# Tuning a nanobody against a phage portal protein

The target is a phage portal protein from Bacillaceae, possibly a single domain of it.

Target sequence: MDITFSSEDRKEVLKLPIVPPDLQWDRPNNNVTLETINGEIRLIGKKKLMSLSISSFFPNKEYNFARSNVRGRYAVGFFAKWKNSGKPIRMAITNDNRETLLSILVSIDNFNHGFDRAGDTTYTLDLTEYIKLKV

Starting nanobody, numbered sequentially: QVQLQESGGGLVQPGGSLRLSCAASGSVFSIIMMGWYRQVPGKERELVATINRDGNTNFADSARGRFTISRGNAKNTVYLQMNNLKPEDTAVYYCWSLVKGGPPSKTWGQGTQVTVSS

Here is the predicted structure of the unmutated complex.
Amino acid sequence: MDITFSSEDRKEVLKLPIVPPDLQWDRPNNNVTLETINGEIRLIGKKKLMSLSISSFFPNKEYNFARSNVRGRYAVGFFAKWKNSGKPIRMAITNDNRETLLSILVSIDNFNHGFDRAGDTTYTLDLTEYIKLKV
Amino acid sequence: QVQLQESGGGLVQPGGSLRLSCAASGSVFSIIMMGWYRQVPGKERELVATINRDGNTNFADSARGRFTISRGNAKNTVYLQMNNLKPEDTAVYYCWSLVKGGPPSKTWGQGTQVTVSS
């Protein structure tokens, strides 16, 4: 399974080198959603956005099992740029057969990172689904 | 917190085998991934093998086909079976775990010496 981020114009791309197990999706708005659809109510203004938190690391050297050779320095610059831009990036999740499982726009809520004894960059990346208004 | 305790290192002849153990204690449910690094004196630590919480494994090229990594029944112990050992495998082997946090961090064992020498 691969996780790839790209700018909307696809000129900047980042594929995660180490994909963590068990991606956990969450709805960051803890507002109660009334499930009354045996008399369903659609609350357009209260639609929950999906969120995801990814924790892993960027190796400081090339490994054959890594999904990419992206280094921590590039990743820190990439996520800092797009977090500060106010613009979404595309997250694509593909299986080992190169089939797209998910392709959505996301905003970057947070990118926390540190440097460890192996020289690797550890990180947590917090993402929320971004929905564009149709023009 | 997570604590890691390694065991199983020692002296072995070329072509021999060793089995390293790593027991995790503490907040073990916070562990995302475990594995083994090794360090030759004067060089940086290098990743040897990983095992994810779901059981998926990865091996560096130097270990592929010769080493296996597994979990014990309680999933708190990780084993590195090293077969067909070569003098190049001489290093201090460190168990490590990637632990959830903001940011996540690696927790390291104290290391166990593996020496492959005729």

Every structure and every effect on binding here is a call made by computation, not a measurement.

## Step 1: L98P

The binder's Leu98, in CDR3, rests against the target's Ser56 and Thr122. Does L98P bring stronger predicted binding than the starting design?

No, predicted binding weakens, and the variant finds no reliable placement on the target. Proline probably offers too little reach and may distort the loop.

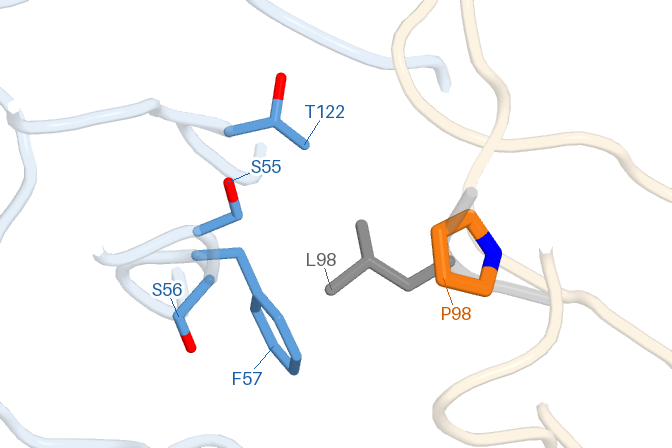
L98P overlaid on the earlier pose near target Ser56 and Thr122, with the old side chain gray, the new one orange and target residues blue. In every panel, a dashed line is a polar contact in that particular model; the description keeps to bonds found in a majority of the models.

## Step 2: N52Q

In CDR2, Asn52 lies against the target's Pro21. Compared with the running best, has the N52Q version improved in predicted binding?

No, it is on a par. Gln52 keeps that contact and hydrogen-bonds to the backbone of target Val19, but the longer amide brings no evident advantage.

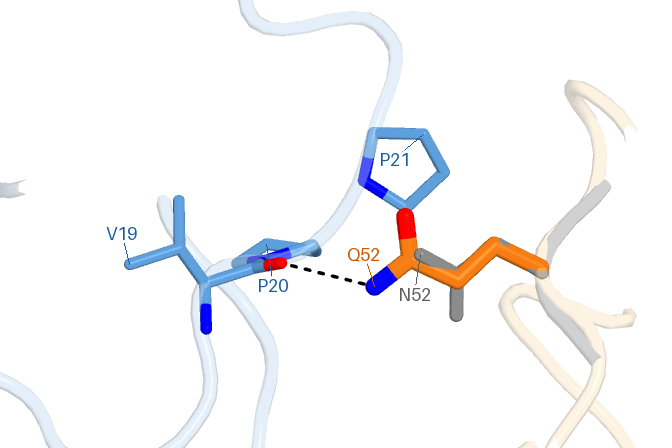
N52Q beside target Val19, Pro20 and Pro21.

## Step 3: N52Y

N52Y replaces the same Pro21-facing asparagine with an aromatic ring. Can this variant out-bind the running best in the model?

Yes, it can, and it becomes the running best. Tyr52 still meets target Pro21, while binder Met33 loses touch with target Ile18. The contacts alone do not explain the gain, though aromatic rings often sit well against proline.

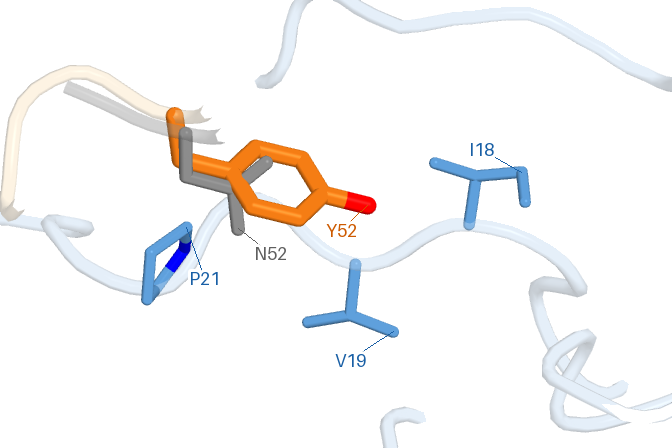
N52Y near target Ile18, Val19 and Pro21.

## Step 4: K106Y

Lys106, in CDR3, lies along the target's Phe57 and forms salt bridges with its Asp116 and Asp120. Does K106Y strengthen predicted binding?

No, it weakens sharply, and no dependable pose emerges. Tyrosine likely leaves the aspartates without the positive partner they need.

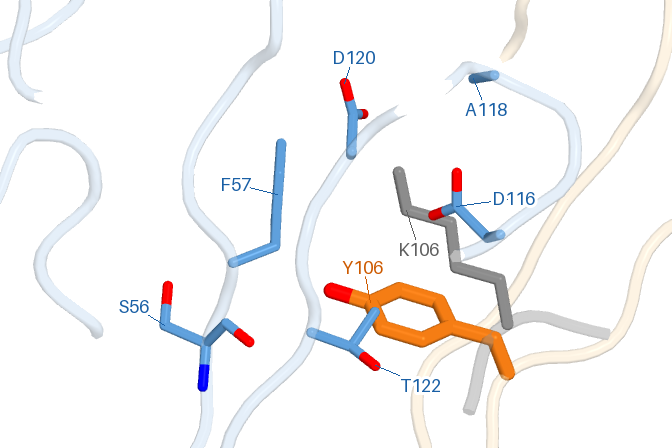
K106Y overlaid on the earlier pose near target Phe57, Asp116 and Asp120.

## Step 5: Y52L

The binder's Tyr52 sits against target Pro21. Next to the running best, is predicted binding improved with Y52L?

No, it declines. Leu52 still contacts Pro21, and binder Met33 regains target Ile18. Being hydrophobic seems insufficient here, perhaps because a branched chain lacks a ring's flat face.

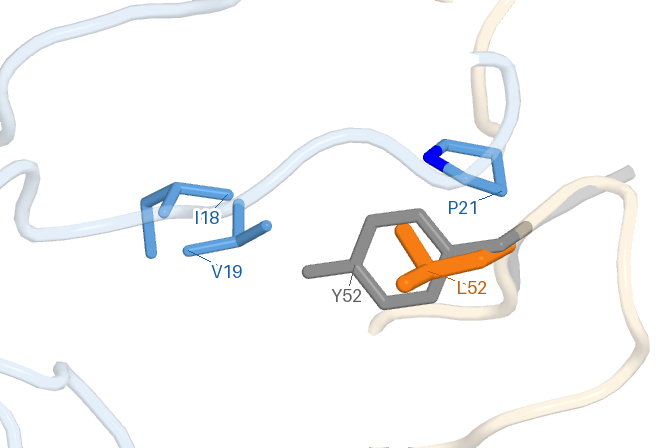
Y52L near target Ile18, Val19 and Pro21.

## Step 6: K106R

K106R swaps the lysine that meets target Phe57, Asp116 and Asp120 for arginine. Can it out-bind the running best in the model?

No, it ties, so lysine stays. Arg106 preserves the packing and salt bridges, and binder Met33 picks up target Ile18. Either long, positive side chain appears to serve.

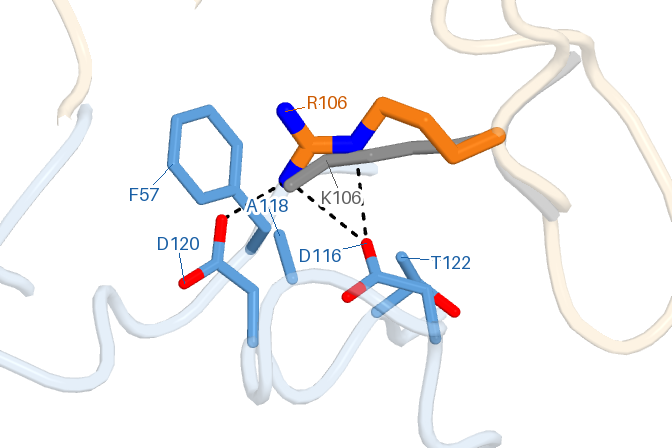
K106R beside target Phe57, Asp116 and Asp120.

## Step 7: Y52F

Y52F removes the hydroxyl from the binder ring that rests on target Pro21. Does stronger predicted binding result?

No, it matches the running best, and tyrosine is retained. Phe52 contacts target Ile18, Pro20 and Pro21, and binder Met33 also reaches Ile18. This suggests that the ring matters and the hydroxyl is dispensable.

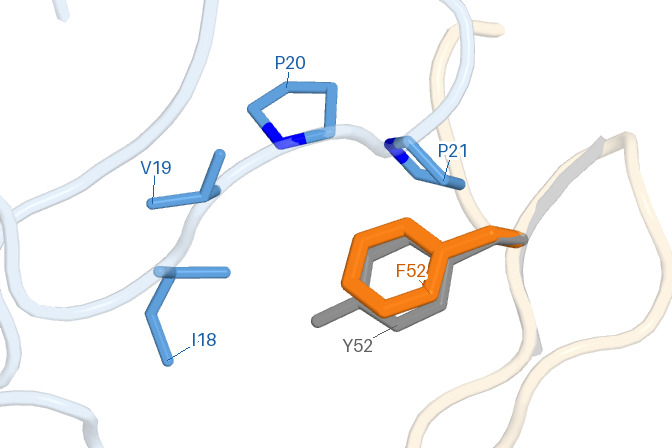
Y52F beside target Ile18, Pro20 and Pro21.

## Step 8: N58M

Asn58, in CDR2, leans on the target's Phe65. Compared with the running best, has N58M improved predicted binding?

No, it has declined. Met58 touches the same phenylalanine, so the contacts offer no explanation. An aromatic neighbor does not guarantee that a greasier side chain will help.

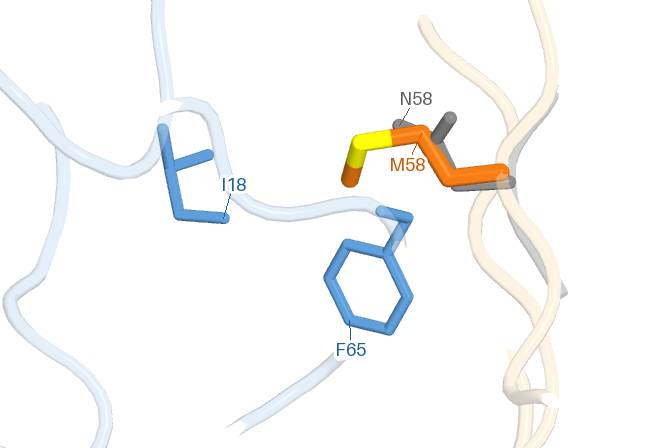
N58M near target Ile18 and Phe65.

## Step 9: K106H

K106H puts histidine in place of the lysine paired with target Asp116 and Asp120. Can this variant out-bind the running best in the model?

No, it falls far short, with no trustworthy pose. Histidine is shorter and mostly uncharged at neutral pH. Together with the tyrosine and arginine results, this points to a need for positive charge with enough reach.

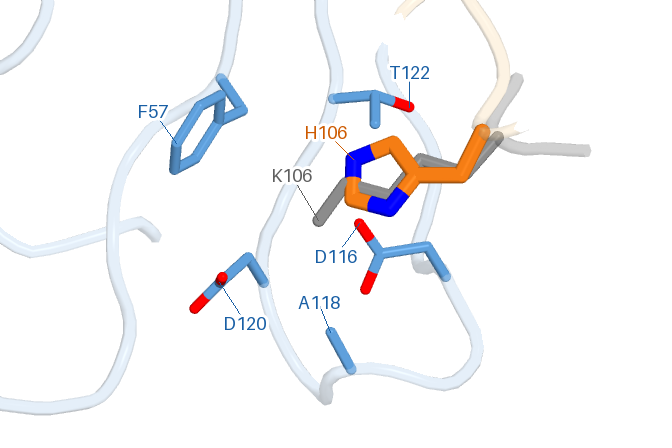
K106H near target Phe57, Asp116 and Asp120.

## Step 10: N56Y

The binder's Asn56, in CDR2, only grazes target Pro21. Does N56Y bring stronger predicted binding?

No, it weakens. Tyr56 merely brushes the target's Pro21 and Arg67, so the ring seems to add bulk without finding a surface to settle on.

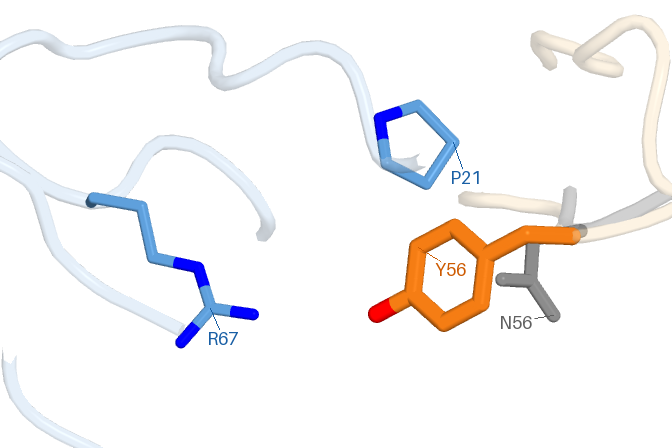
N56Y near target Pro21 and Arg67.

## Step 11: S105R

Ser105, in CDR3, makes only glancing contact with target Thr122. Is the S105R version predicted to improve on the running best?

No, it is on a par, and serine stays. Arg105 has no lasting contact with the target and probably faces solvent, where its charge does little.

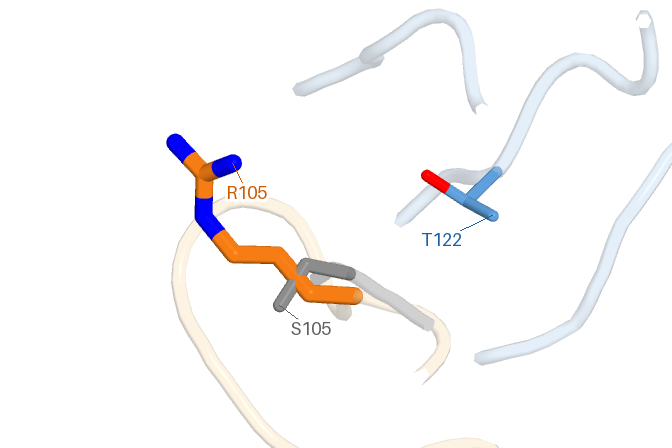
S105R near target Thr122.

## Step 12: R53F

Arg53, in CDR2, forms a salt bridge with target Asp22 in the starting design but only skims it in the running best. Can R53F out-bind the running best in the model?

No, it falls short. Phe53 finds no stable partner, although binder Met33 regains target Ile18. Even a loosely placed positive charge may be useful near Asp22.

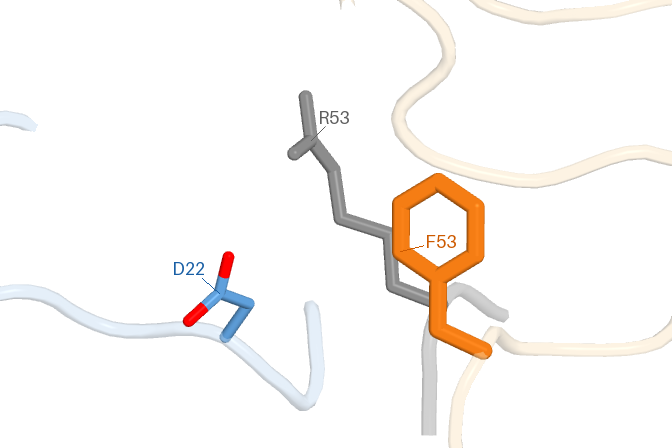
R53F near target Asp22.

## Step 13: L98F

L98F enlarges the binder leucine that rests on target Ser56 and Thr122. Does it strengthen predicted binding?

Yes, and it joins Tyr52 in the running best. Phe98 spreads over target Ser55, Ser56, Phe57 and Thr122, and binder Lys100 now touches Ser55. Nearby, binder Pro103 leaves target Asn112, and binder Pro104 loses its backbone hydrogen bond to Thr122. Fuller coverage of the target's strands apparently outweighs those losses.

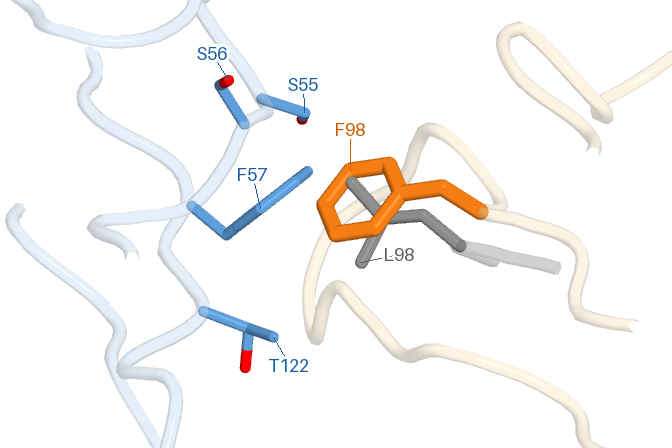
L98F against target Ser55, Ser56, Phe57 and Thr122.

## Step 14: N56R

The binder's Asn56 now has no consistent contact with the target. Compared with the running best, has N56R improved predicted binding?

Yes, it has, and the substitution is carried forward. Arg56 hydrogen-bonds to the backbone of target Val19, and binder Ile32 comes to rest on target Pro21. A long, flexible donor can plausibly reach a backbone carbonyl that asparagine and tyrosine miss.

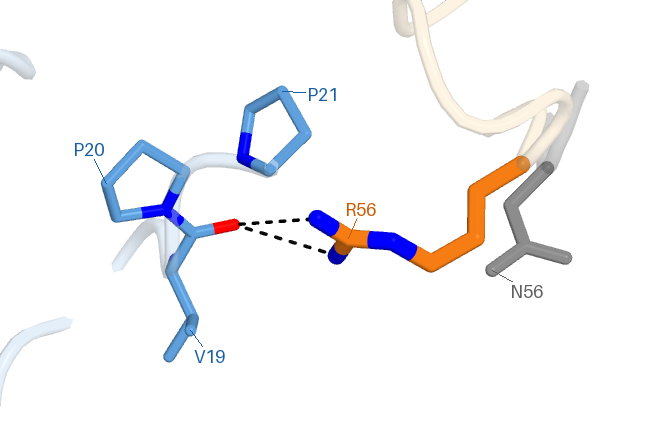
N56R beside target Val19, Pro20 and Pro21.

## Step 15: F59Q

Phe59, in CDR2, lightly brushes the target's Asn64 and Phe65. Can F59Q out-bind the running best in the model?

No, it ties and is not kept. Gln59 and binder Asp61 each gain a backbone hydrogen bond with Asn64. As in step 2, added hydrogen bonding need not mean a better design.

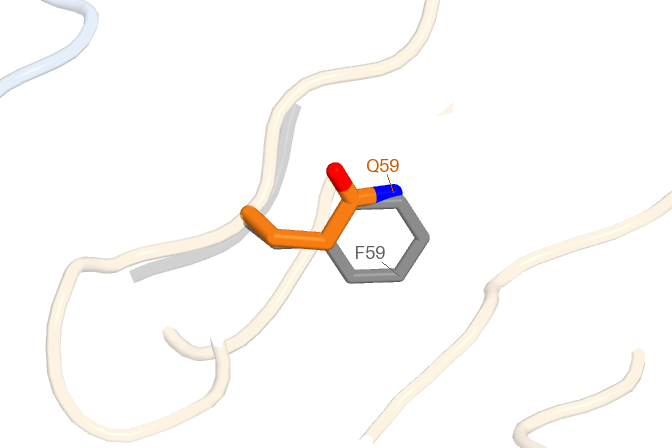
F59Q, with no target residue close enough to be drawn.

## Step 16: D54M

Asp54, in CDR2, sits against target Pro21. Does D54M bring stronger predicted binding?

No, it weakens greatly. Met54 only grazes target Asp22, and its neighbors shift: binder Ile32 moves from target Pro21 to Ser55, while binder Met33 and Tyr52 lose target Pro20 and Ile18, respectively. The short aspartate may hold CDR2 in a shape that fits this target loop.

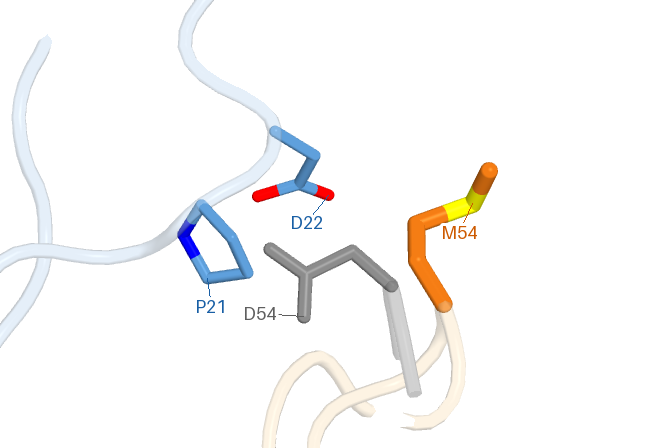
D54M near target Pro21 and Asp22.

## Step 17: Y52N

The binder's Tyr52 now covers target Ile18 and Pro21, and Y52N restores the original asparagine. Is predicted binding improved over the running best?

No, it declines. Asn52 keeps only Pro21, binder Arg56 loses its bond to target Val19, and binder Met33 leaves target Ser56. New contacts, from binder Glu46 to target Lys61 and from binder Gly102 to target Asn112, do not compensate. The ring seems to support its neighbors as well as making contacts of its own.

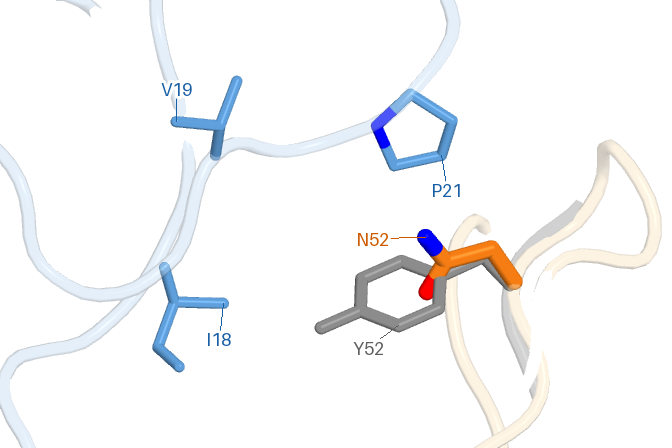
Y52N near target Ile18, Val19 and Pro21.

## The resulting design

The best design overall carries N52Y, N56R and L98F. It has a confidently modelled interface and is predicted to bind far better than the starting nanobody.

Final sequence: QVQLQESGGGLVQPGGSLRLSCAASGSVFSIIMMGWYRQVPGKERELVATIYRDGRTNFADSARGRFTISRGNAKNTVYLQMNNLKPEDTAVYYCWSFVKGGPPSKTWGQGTQVTVSS

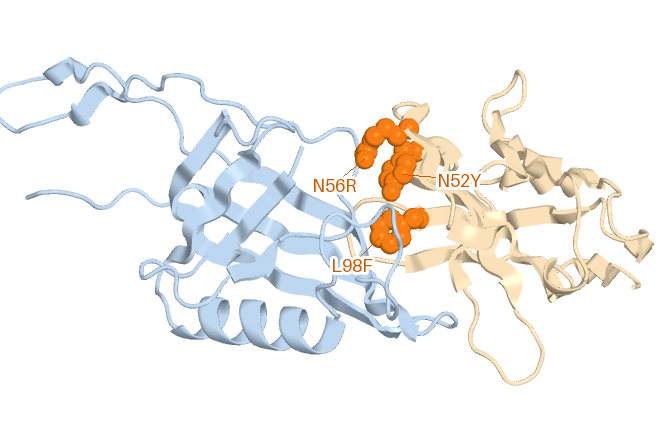
The final complex, with the target pale blue, the binder pale orange and the changed side chains as orange spheres.

## What this target wants

On the target's strands, the predictions favor a long, positive side chain at binder position 106, lysine or arginine, to meet Asp116 and Asp120. They also favor phenylalanine at binder position 98, covering target Ser55 to Phe57 and Thr122.

Along the target's loop from Ile18 to Asp22, they favor an aromatic ring at binder position 52 and an arginine at 56 that reaches the Val19 backbone. The binder's original Arg53 and Asp54 fare better than the replacements tried, as does Asn58 beside target Phe65.

The binder's framework also carries part of the modelled interface, though no step tests it. Its Tyr37 hydrogen-bonds to target Asp120, Glu46 pairs with target Lys61, Leu47 lies on target Tyr63 and Phe65, and Trp108 covers target Arg117 and Ala118.

In the binder, the predictions argue most strongly against losing the charge at 106 or putting methionine at 54. They also disfavor proline at 98, leucine or asparagine at 52, and bulky, largely nonpolar replacements at 53, 56 and 58.